# Reading a minibinder's interface with sigma-70 region 4

The binder covers two mostly helical stretches of its target, sigma-70 region 4 from Cyanophyceae, each mixing nonpolar and charged side chains.

Target sequence: MDDEQLNELALDAQGNPPGSQARQVALTRLINGMIHSGRLIYPSGIGLSPDRYHDYRAEALQSLFYYICRSIDEYDIKLASVMRWANMLLERRFFREVSDQRRRNNKPVVMEPFEERLVSKSQWAIVLGDDKPFLSELVRECLEDDVDGLFRECCLPKYPEVNFQKLVLRRLDGYQWQEISAEFSIKMSTLSTFYHTSLRRLAPYIETSIRKTHSL

Starting binder, 92 residues: SRAQLKRDMENLGIELMDQKVQLKELAKTADPAKRAEIEKAIAEIEENQKELIALGEDMANSKGTLAEDEARQKELQRIGLRMAILVFRATN

Modelled complex:
């Protein structure tokens, strides 16, 4: 089944109400068409035995197909073919997530329920070219360097040692507000309100600073 | 190359679609103030999708000089940066 036929099945699914039998038939045909095309990619599995590789890819494919069924309304043919959509998600999201999680633990991990896996904790890492750093790395660099001192100057009036730079870098490192509150002995609501107010004000500056530094 | 530029446009488009999916899931459990911020970010991503589609159509409708395609590459990078900042604000 070629790209034109697969794209037509995706549009047919979108043209039917969520939960309808006609939508489910179109989605089943789409997934079977992708499988039988033989064009679903084999992501790189450096360091994996053949048996583990096949298990990881099978798990990633199951997650991909569930995602497609739940998220078909977000697919836009004007942006990419349905096969390009599926293969990029397989490689950069679903196979990477399975490989990273199992690799770190060296044992089967209790996987989160699939619905919780639809929300990824690192989804803003956008790659625009092989010789360019991830955009998330540019944001972190800007925050760490603080070339104009603005992130350090933006502080709580009563606790000047608690500033926006310290808070945002801890949030990027995955610390929860409860942990940050305990570290600084300041109420979570005080920290959260200060952080979000400061982020709203400073976000345009962050974007402009990255554009200038990297000639974007 | 024009082929690489088209692939990069497709990759950003797929990322925009995926970020919308994830933000919509996040909004389901967010408090009302955070949900409003997430919905605003989703609307801005949808505007970025329209800009990206227009950029792709512009490229397809021209034979494009090297200078024109280099300008399109820069515009693609600007859309990507804007999107990353929007997601950063909404998820942190």
């Amino acid at each position: 089944m070629d790209d034109e036929q697969l794209n037509e099945l995706a549009l047919d699914a979108q043209g039917n109400p969520p939960g309808s039998q006609a939508r489910q038939v179109a989605l089943t045909r789409l997934i079977n068409g992708m499988i039988h095309s033989g064009r679903l990619i084999y992501p790189s599995g450096i360091g994996l035995s053949p048996d583990r590789y096949h298990d990881y890819r099978a798990e990633a494919l199951q997650s991909l197909f569930y995602y497609i069924c739940r998220s078909i309304d977000e697919y836009d043919i004007k942006l990419a073919s349905v096969m390009r959509w599926a293969n990029m998600l397989l490689e950069r999201r679903f196979f990477r997530e399975v490989s990273d999680q199992r690799r770190r633990n060296n044992k089967p991990v209790v996987m989160e329920p699939f619905e919780e896996r639809l929300v990824s904790k690192s989804q803003w890492a956008i790659v625009l070219g092989d010789d360019k750093p991830f955009l998330s790395e540019l944001v972190r660099e800007c925050l760490e360097d603080d070339v104009d001192g603005l992130f350090r100057e933006c502080c709580l009036p009563k606790y000047p040692e608690v500033n926006f730079q310290k808070l945002v870098l801890r949030r990027l490192d995955g610390y929860q507000w409860q942990e940050i509150s305990a570290e600084f002995s300041i109420k979570m609501s005080t920290l959260s309100t200060f952080y979000h107010t400061s982020l709203r004000r400073l976000a345009p500056y962050i974007e402009t600073s990255i554009r200038k530094t990297h000639s974007l | 190359s024009r082929a690489q530029l088209k692939r990069d446009m497709e990759n950003l488009g797929i990322e925009l679609m995926d970020q919308k999916v994830q933000l919509k899931e996040l909004a389901k459990t967010a408090d009302p103030a955070k949900r409003a911020e997430i919905e605003k970010a989703i609307a801005e991503i949808e505007e970025n999708q329209k800009e990206l589609i227009a950029l792709g159509e512009d490229m397809a409708n021209s034979k494009g000089t090297l200078a024109e395609d280099e300008a399109r590459q820069k515009e693609l990078q600007r859309i990507g940066l804007r999107m990353a900042i929007l997601v950063f604000r909404a998820t942190n």

The binder's first helix lies along target residues Y67 to R93, its second touches the target loop around L79, and its third reaches the stretch from Y195 to L216. All structures and binding changes here are a model's predictions, not measurements. Each mutant is made from the parent, the best design so far, and its replacements, all in the binder, are carried forward only if it outperforms that parent.

## Mutant 1

After M17->P, V21->E and E25->Y, does predicted binding go down?

Prediction: Yes, sharply. Binder M17 lies against target E74, Y75, D76, L79 and W85, binder V21 against target Y67, S71 and E74, and binder E25 pairs with target R70. None of the new residues keeps a steady contact, and the binder shifts. Proline may disturb the helix and glutamate may repel target E74, but their effects cannot be separated.

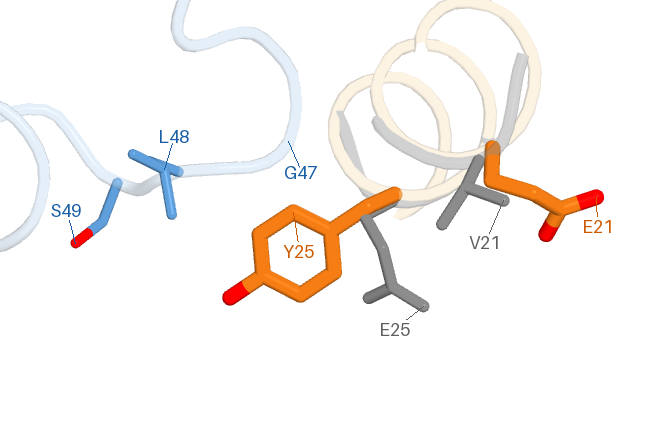
E25->Y and V21->E near target G47, L48 and S49, with the old binder laid onto the new pose, old side chains gray, new ones orange and target residues blue. Here and below, any dashes link polar atoms that lie close in one sampled model; a bond that most other predictions lack is treated as absent in the text.

## Mutant 2

Are V21->Y and K74->S predicted to gain affinity?

Prediction: No, it is about unchanged. Tyrosine keeps valine's partners and adds a hydrogen bond to target R70, so position 21 seems to have room for a ring. Serine loses lysine's hydrogen bond to the backbone of target S215.

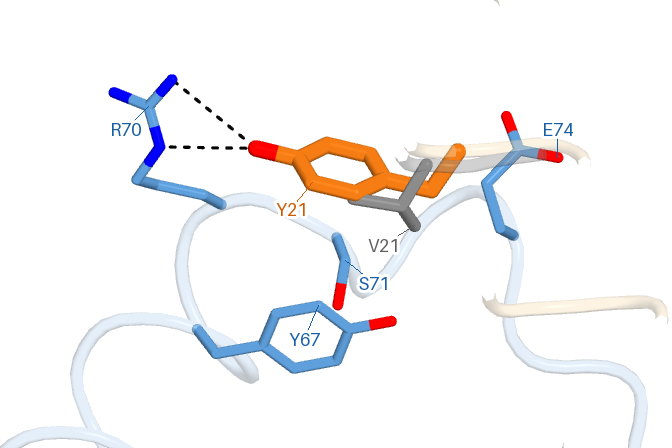
V21->Y with target Y67, R70, S71 and E74.

## Mutant 3

Do M17->L, K20->E and L76->Q improve modelled complementarity?

Prediction: No, binding worsens. Of methionine's partners, leucine keeps only target L79. Binder K20's salt bridge with target E74 becomes a meeting of like charges, while position 76 gives up just a faint touch on target L128. Either poorer packing or repulsion could explain the decline.

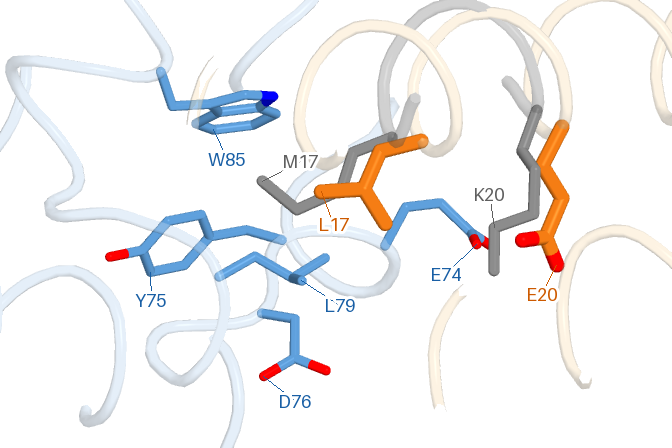
M17->L and K20->E with target E74, Y75, D76, L79 and W85.

## Mutant 4

Do L26->F, A36->K and N92->Q tend to improve or spoil predicted binding?

Prediction: They seem to do neither. Phenylalanine reaches target L118, and position 36 stays off the interface. Where asparagine rests on target Y195, the longer glutamine hydrogen-bonds to it and touches target L199, while its backbone bonds to target H196. The extra contacts bring no net benefit.

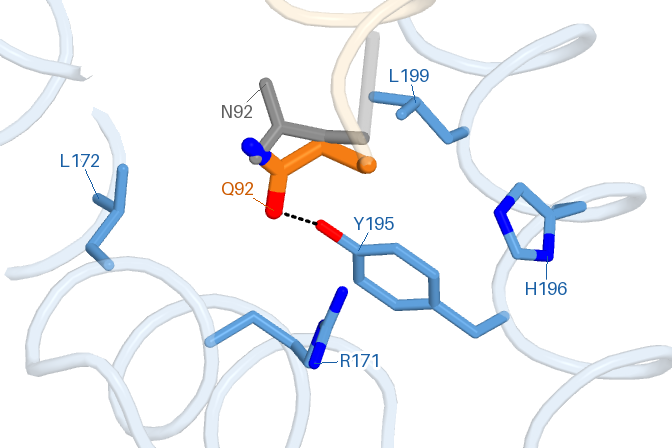
N92->Q with target R171, L172, Y195, H196 and L199.

## Mutant 5

In predicted binding, are K74->L and N92->Q an improvement or a regression?

Prediction: Neither; the mutant is on par with the parent. The pose shifts, and glutamine again engages target Y195 and L199. Leucine only grazes target L216 and drops the hydrogen bond to target S215, which, as in mutant 2, appears dispensable.

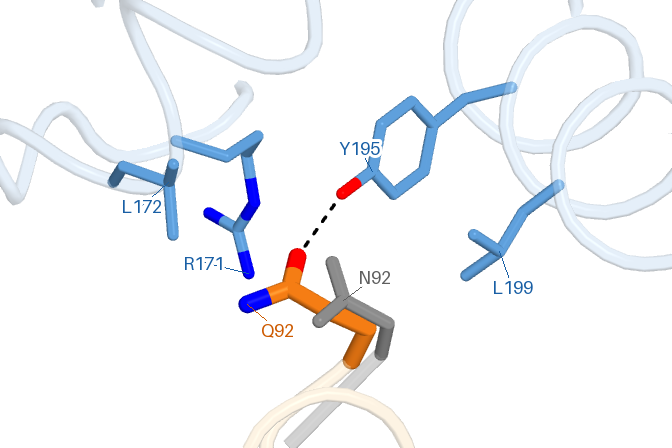
N92->Q with target R171, L172, Y195 and L199, the old binder laid onto the new pose.

## Mutant 6

With I14->K, E15->D and I53->Y, does predicted binding fall?

Prediction: Yes, a long way. Binder I14 nestles among target A80, R84, W85, M88 and L89, and binder I53 rests on target K78 and L79. Both positions lose their hold as the binder moves, and position 15 trades target I126 for S122. Lysine plausibly suits a largely nonpolar site beside an arginine poorly, though it is not tested alone.

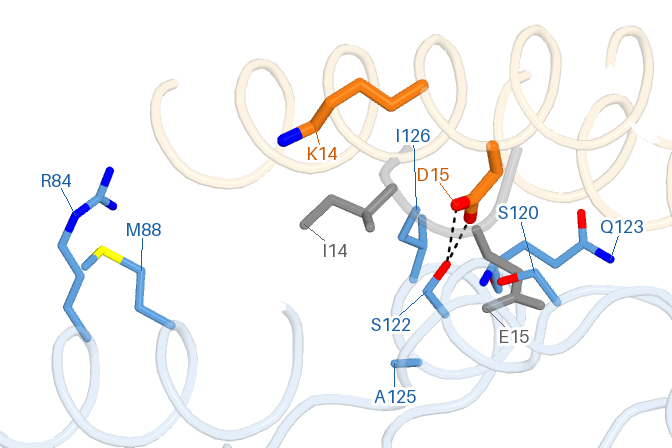
E15->D and I14->K with target R84, M88, S122 and I126.

## Mutant 7

Do D18->M and F88->L bring a gain in computed affinity?

Prediction: No, it stays much the same. Methionine still lies against target L89 and R93, but loses aspartate's salt bridge to R93 and hydrogen bond to target Y67. Binder F88 touches target W124, V139, V168, L172 and L199; leucine retains only L199. The contacts do not explain why these losses cost so little.

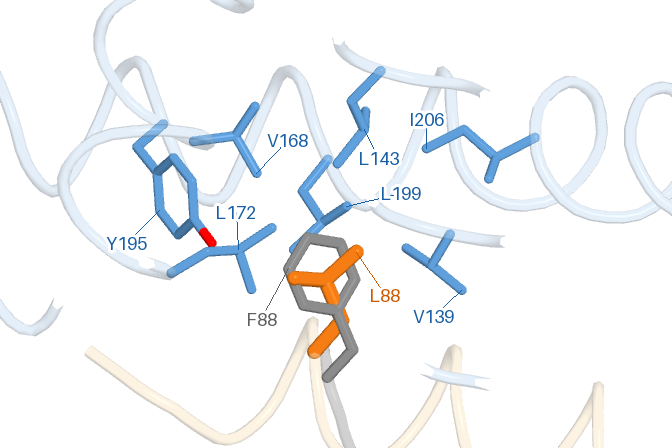
F88->L with target V139, V168, L172 and L199.

## Mutant 8

Do R7->E and I14->L improve the modelled fit to the target?

Prediction: No, binding is essentially unchanged. Position 7 loses only a marginal contact with target R84. Leucine keeps target A80, R84, W85 and M88, though not L89. Taken with mutant 6, this suggests that nonpolar character matters more at position 14 than exact shape.

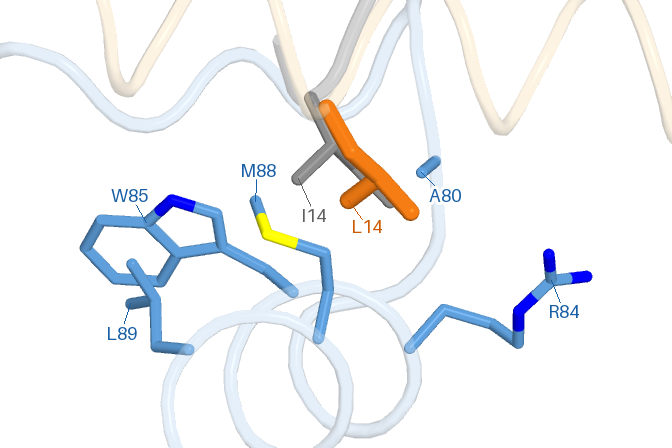
I14->L with target A80, R84, W85, M88 and L89.

## Mutant 9

Are E25->Q and R78->M expected to help or harm binding?

Prediction: Neither, it seems. Glutamine gives up the salt bridge to target R70 and lies against target L118 and V119. Methionine keeps arginine's packing on target R211 and L216 without its hydrogen bond to the L216 backbone. Neither binder charge looks essential.

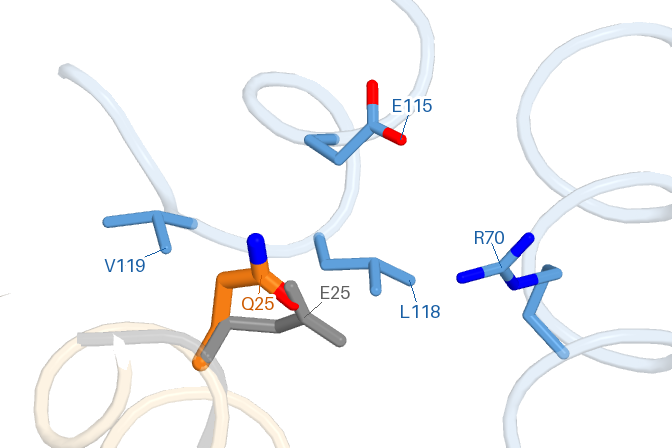
E25->Q with target R70, L118 and V119.

## Mutant 10

Is the G13->Y, I53->K, L81->D mutant a predicted advance or a regression?

Prediction: A large regression. Binder G13 only brushes target L79; tyrosine touches it and hydrogen-bonds to target D76. The new lysine also pairs with D76, releasing target K78. At position 81, aspartate keeps target I210 but exchanges E207 and R211 for H214. The pose shifts, perhaps through crowding at position 13 or an acid placed near target E207.

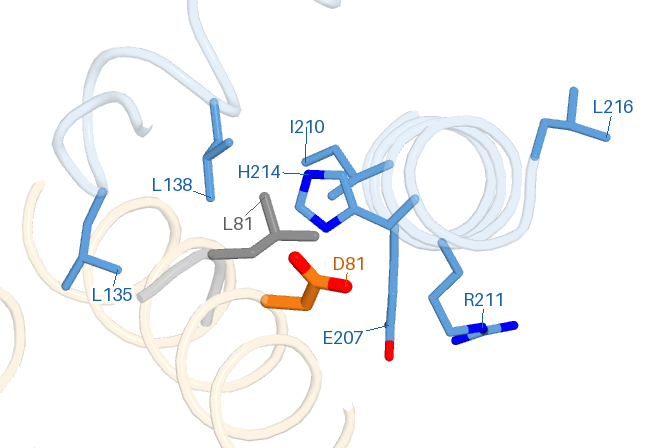
L81->D with target E207, I210, R211 and H214.

## Mutant 11

Does predicted binding drop after V21->I and R78->E?

Prediction: No, it stays level. Isoleucine keeps valine's contacts with target Y67, S71 and E74. Glutamate swaps arginine's packing and its bond to target L216 for a salt bridge with target R211. Even this well-matched charge yields no net gain.

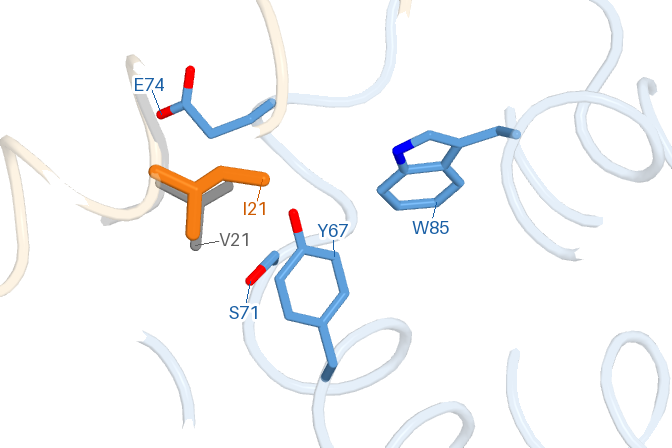
V21->I with target Y67, S71, E74 and W85.

## Mutant 12

Do G13->R and L81->F raise computed affinity?

Prediction: No, they reduce it greatly. Arginine presses on target L79, which glycine hardly meets. Phenylalanine keeps target E207, I210 and R211 and adds L135 and L216, so its contacts offer no explanation. Bulk at either position may be unwelcome, but mutant 10 also changes both, leaving the cause open.

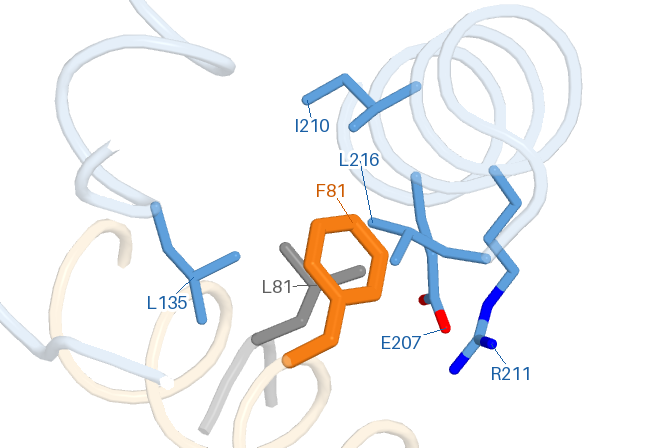
L81->F with target L135, E207, I210, R211 and L216.

## Mutant 13

Do Q22->M, V87->T and R89->W improve predicted complementarity?

Prediction: No, binding hardly changes. Position 22 leaves target R93, S120 and Q123 for L118. Threonine loses valine's contact with target W124, and tryptophan keeps target L199 but not A203. The lost contacts are probably peripheral.

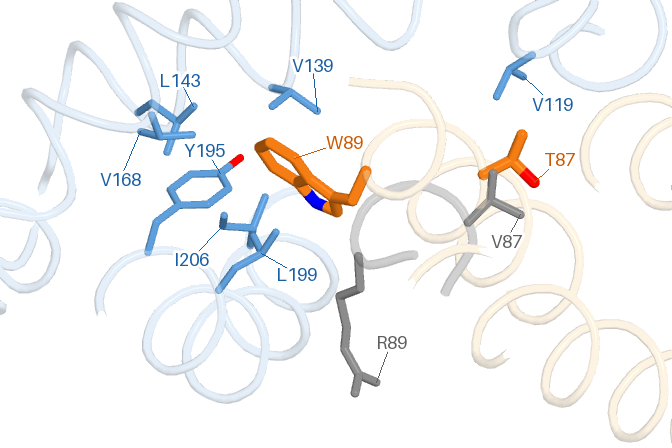
R89->W and V87->T with target V139, Y195, L199 and I206.

## Mutant 14

Are R7->L and M17->Y predicted to improve or spoil binding?

Prediction: They spoil it badly. Position 7 skims target R84 before and after. Tyrosine keeps most of methionine's partners and hydrogen-bonds to target D76, but loses target W85. Proline and leucine lose W85 too, suggesting that methionine's flexible reach matters, although each comes with other replacements.

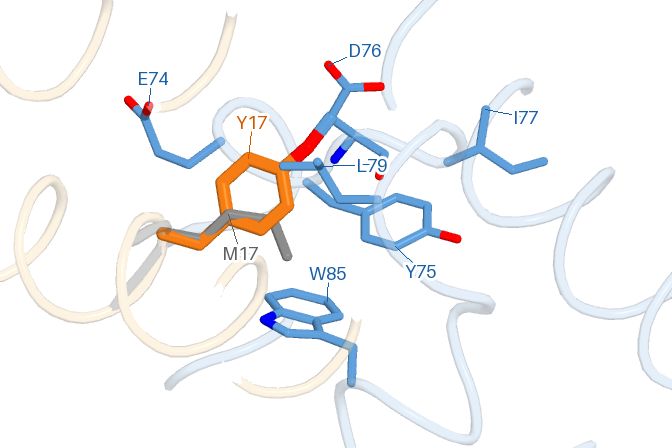
M17->Y with target E74, Y75, D76, L79 and W85.

## Mutant 15

Do Q22->K, L76->F and M83->L put predicted binding ahead of the parent or behind it?

Prediction: Neither; the two perform alike. Lysine loses target S120 and Q123 and sets a positive charge beside target R93. Phenylalanine firms up a faint contact with target L128, and leucine keeps methionine's contact with target I126. Position 22 again appears tolerant.

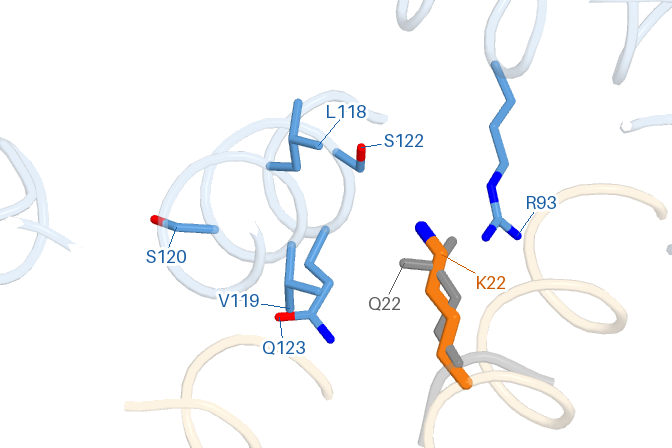
Q22->K with target R93, S120 and Q123.

## Mutant 16

After D18->L, Q77->E and R78->L, is binding expected to go down?

Prediction: Yes, steeply. Position 18 keeps its packing but loses its polar bonds to target Y67 and R93. Glutamate retains target L128 and L216 and pairs with target K132, while position 78 keeps R211 but releases L216. Mutant 7 loses the same bonds at position 18 without a net decline, so their loss alone is an unlikely explanation.

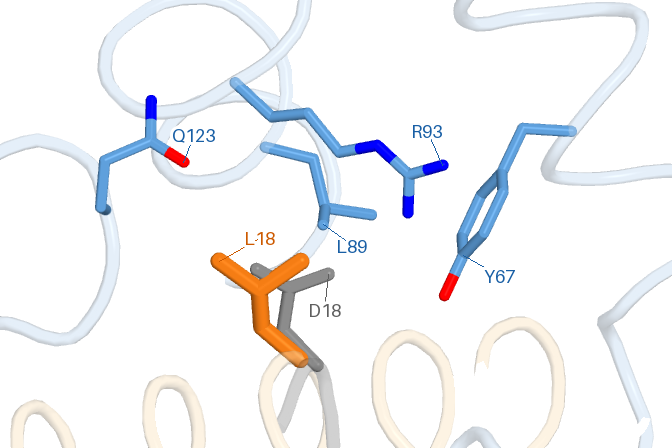
D18->L with target Y67, L89, R93 and Q123.

## Mutant 17

Are N11->S, F88->L and T91->D predicted to increase affinity?

Prediction: Yes, it improves, and this mutant becomes the parent. Serine preserves asparagine's contacts with target R84 and M88, and leucine again keeps only target L199. Binder T91 has no steady partner, whereas aspartate forms a salt bridge with target R171 and hydrogen bonds with target Y195 and, through the backbone, H196. This anchoring of the binder's tail is a plausible cause, though no mutant isolates it.

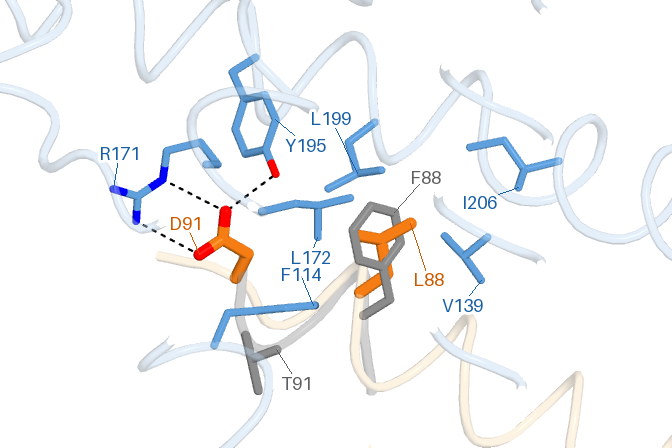
F88->L and T91->D with target R171, L172, Y195 and L199.

## Mutant 18

Do Q73->L and R78->I improve modelled complementarity?

Prediction: Yes, binding improves, and both replacements are kept. Position 73 has no steady target contact before or after. Isoleucine retains packing on target R211 and L216, loses the bond to the L216 backbone and removes a positive charge near R211. The pose shifts, bringing binder D8 to target K132 and binder I14 to target F134. Mutants 9, 11 and 16 remove that charge without a gain, so charge relief alone seems insufficient.

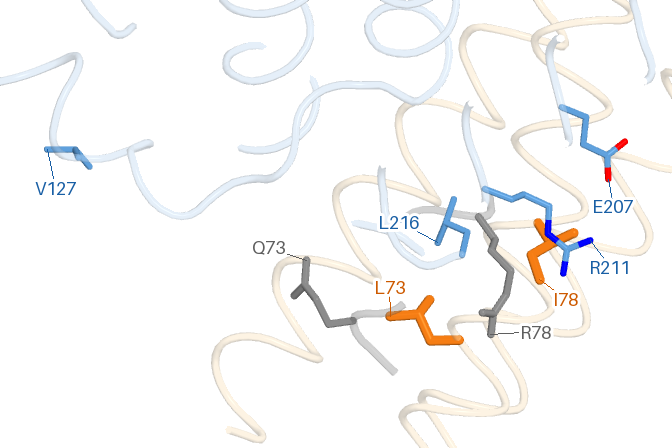
R78->I and Q73->L with target V127, E207, R211 and L216.

## What this target wants from a binder

The best design is mutant 18, carrying N11->S, Q73->L, R78->I, F88->L and T91->D. It is predicted to bind far better than the start, with a confidently modelled interface.

Final binder: SRAQLKRDMESLGIELMDQKVQLKELAKTADPAKRAEIEKAIAEIEENQKELIALGEDMANSKGTLAEDEARLKELQIIGLRMAILVLRADN

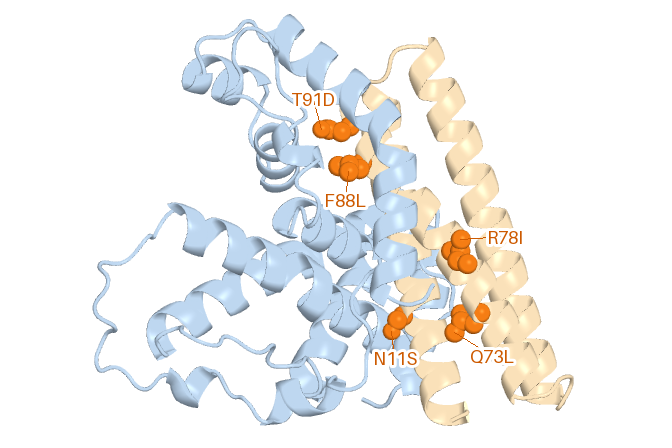
The final complex, with the target pale blue, the binder pale orange and side chains that differ from the start as orange spheres.

On the binder's first helix, the predictions favor isoleucine or leucine at 14 and methionine at 17, both against target W85. Position 21 accepts valine, isoleucine or tyrosine, and binder K20 and K24 complement target E74. On the second helix, binder I53 covers target K78 and L79.

At the other end, they favor leucine at 81 against target I210, isoleucine at 78 against target R211 and L216, and aspartate at 91 facing target R171. Leucine suffices at 88.

They disfavor replacing binder M17, putting lysine at 14 or acids at 20 and 21, and enlarging G13 while changing L81. All these preferences come from combined replacements, so individual effects remain inferences. New contacts often bring no predicted gain, and preserving the existing nonpolar fit appears to come first.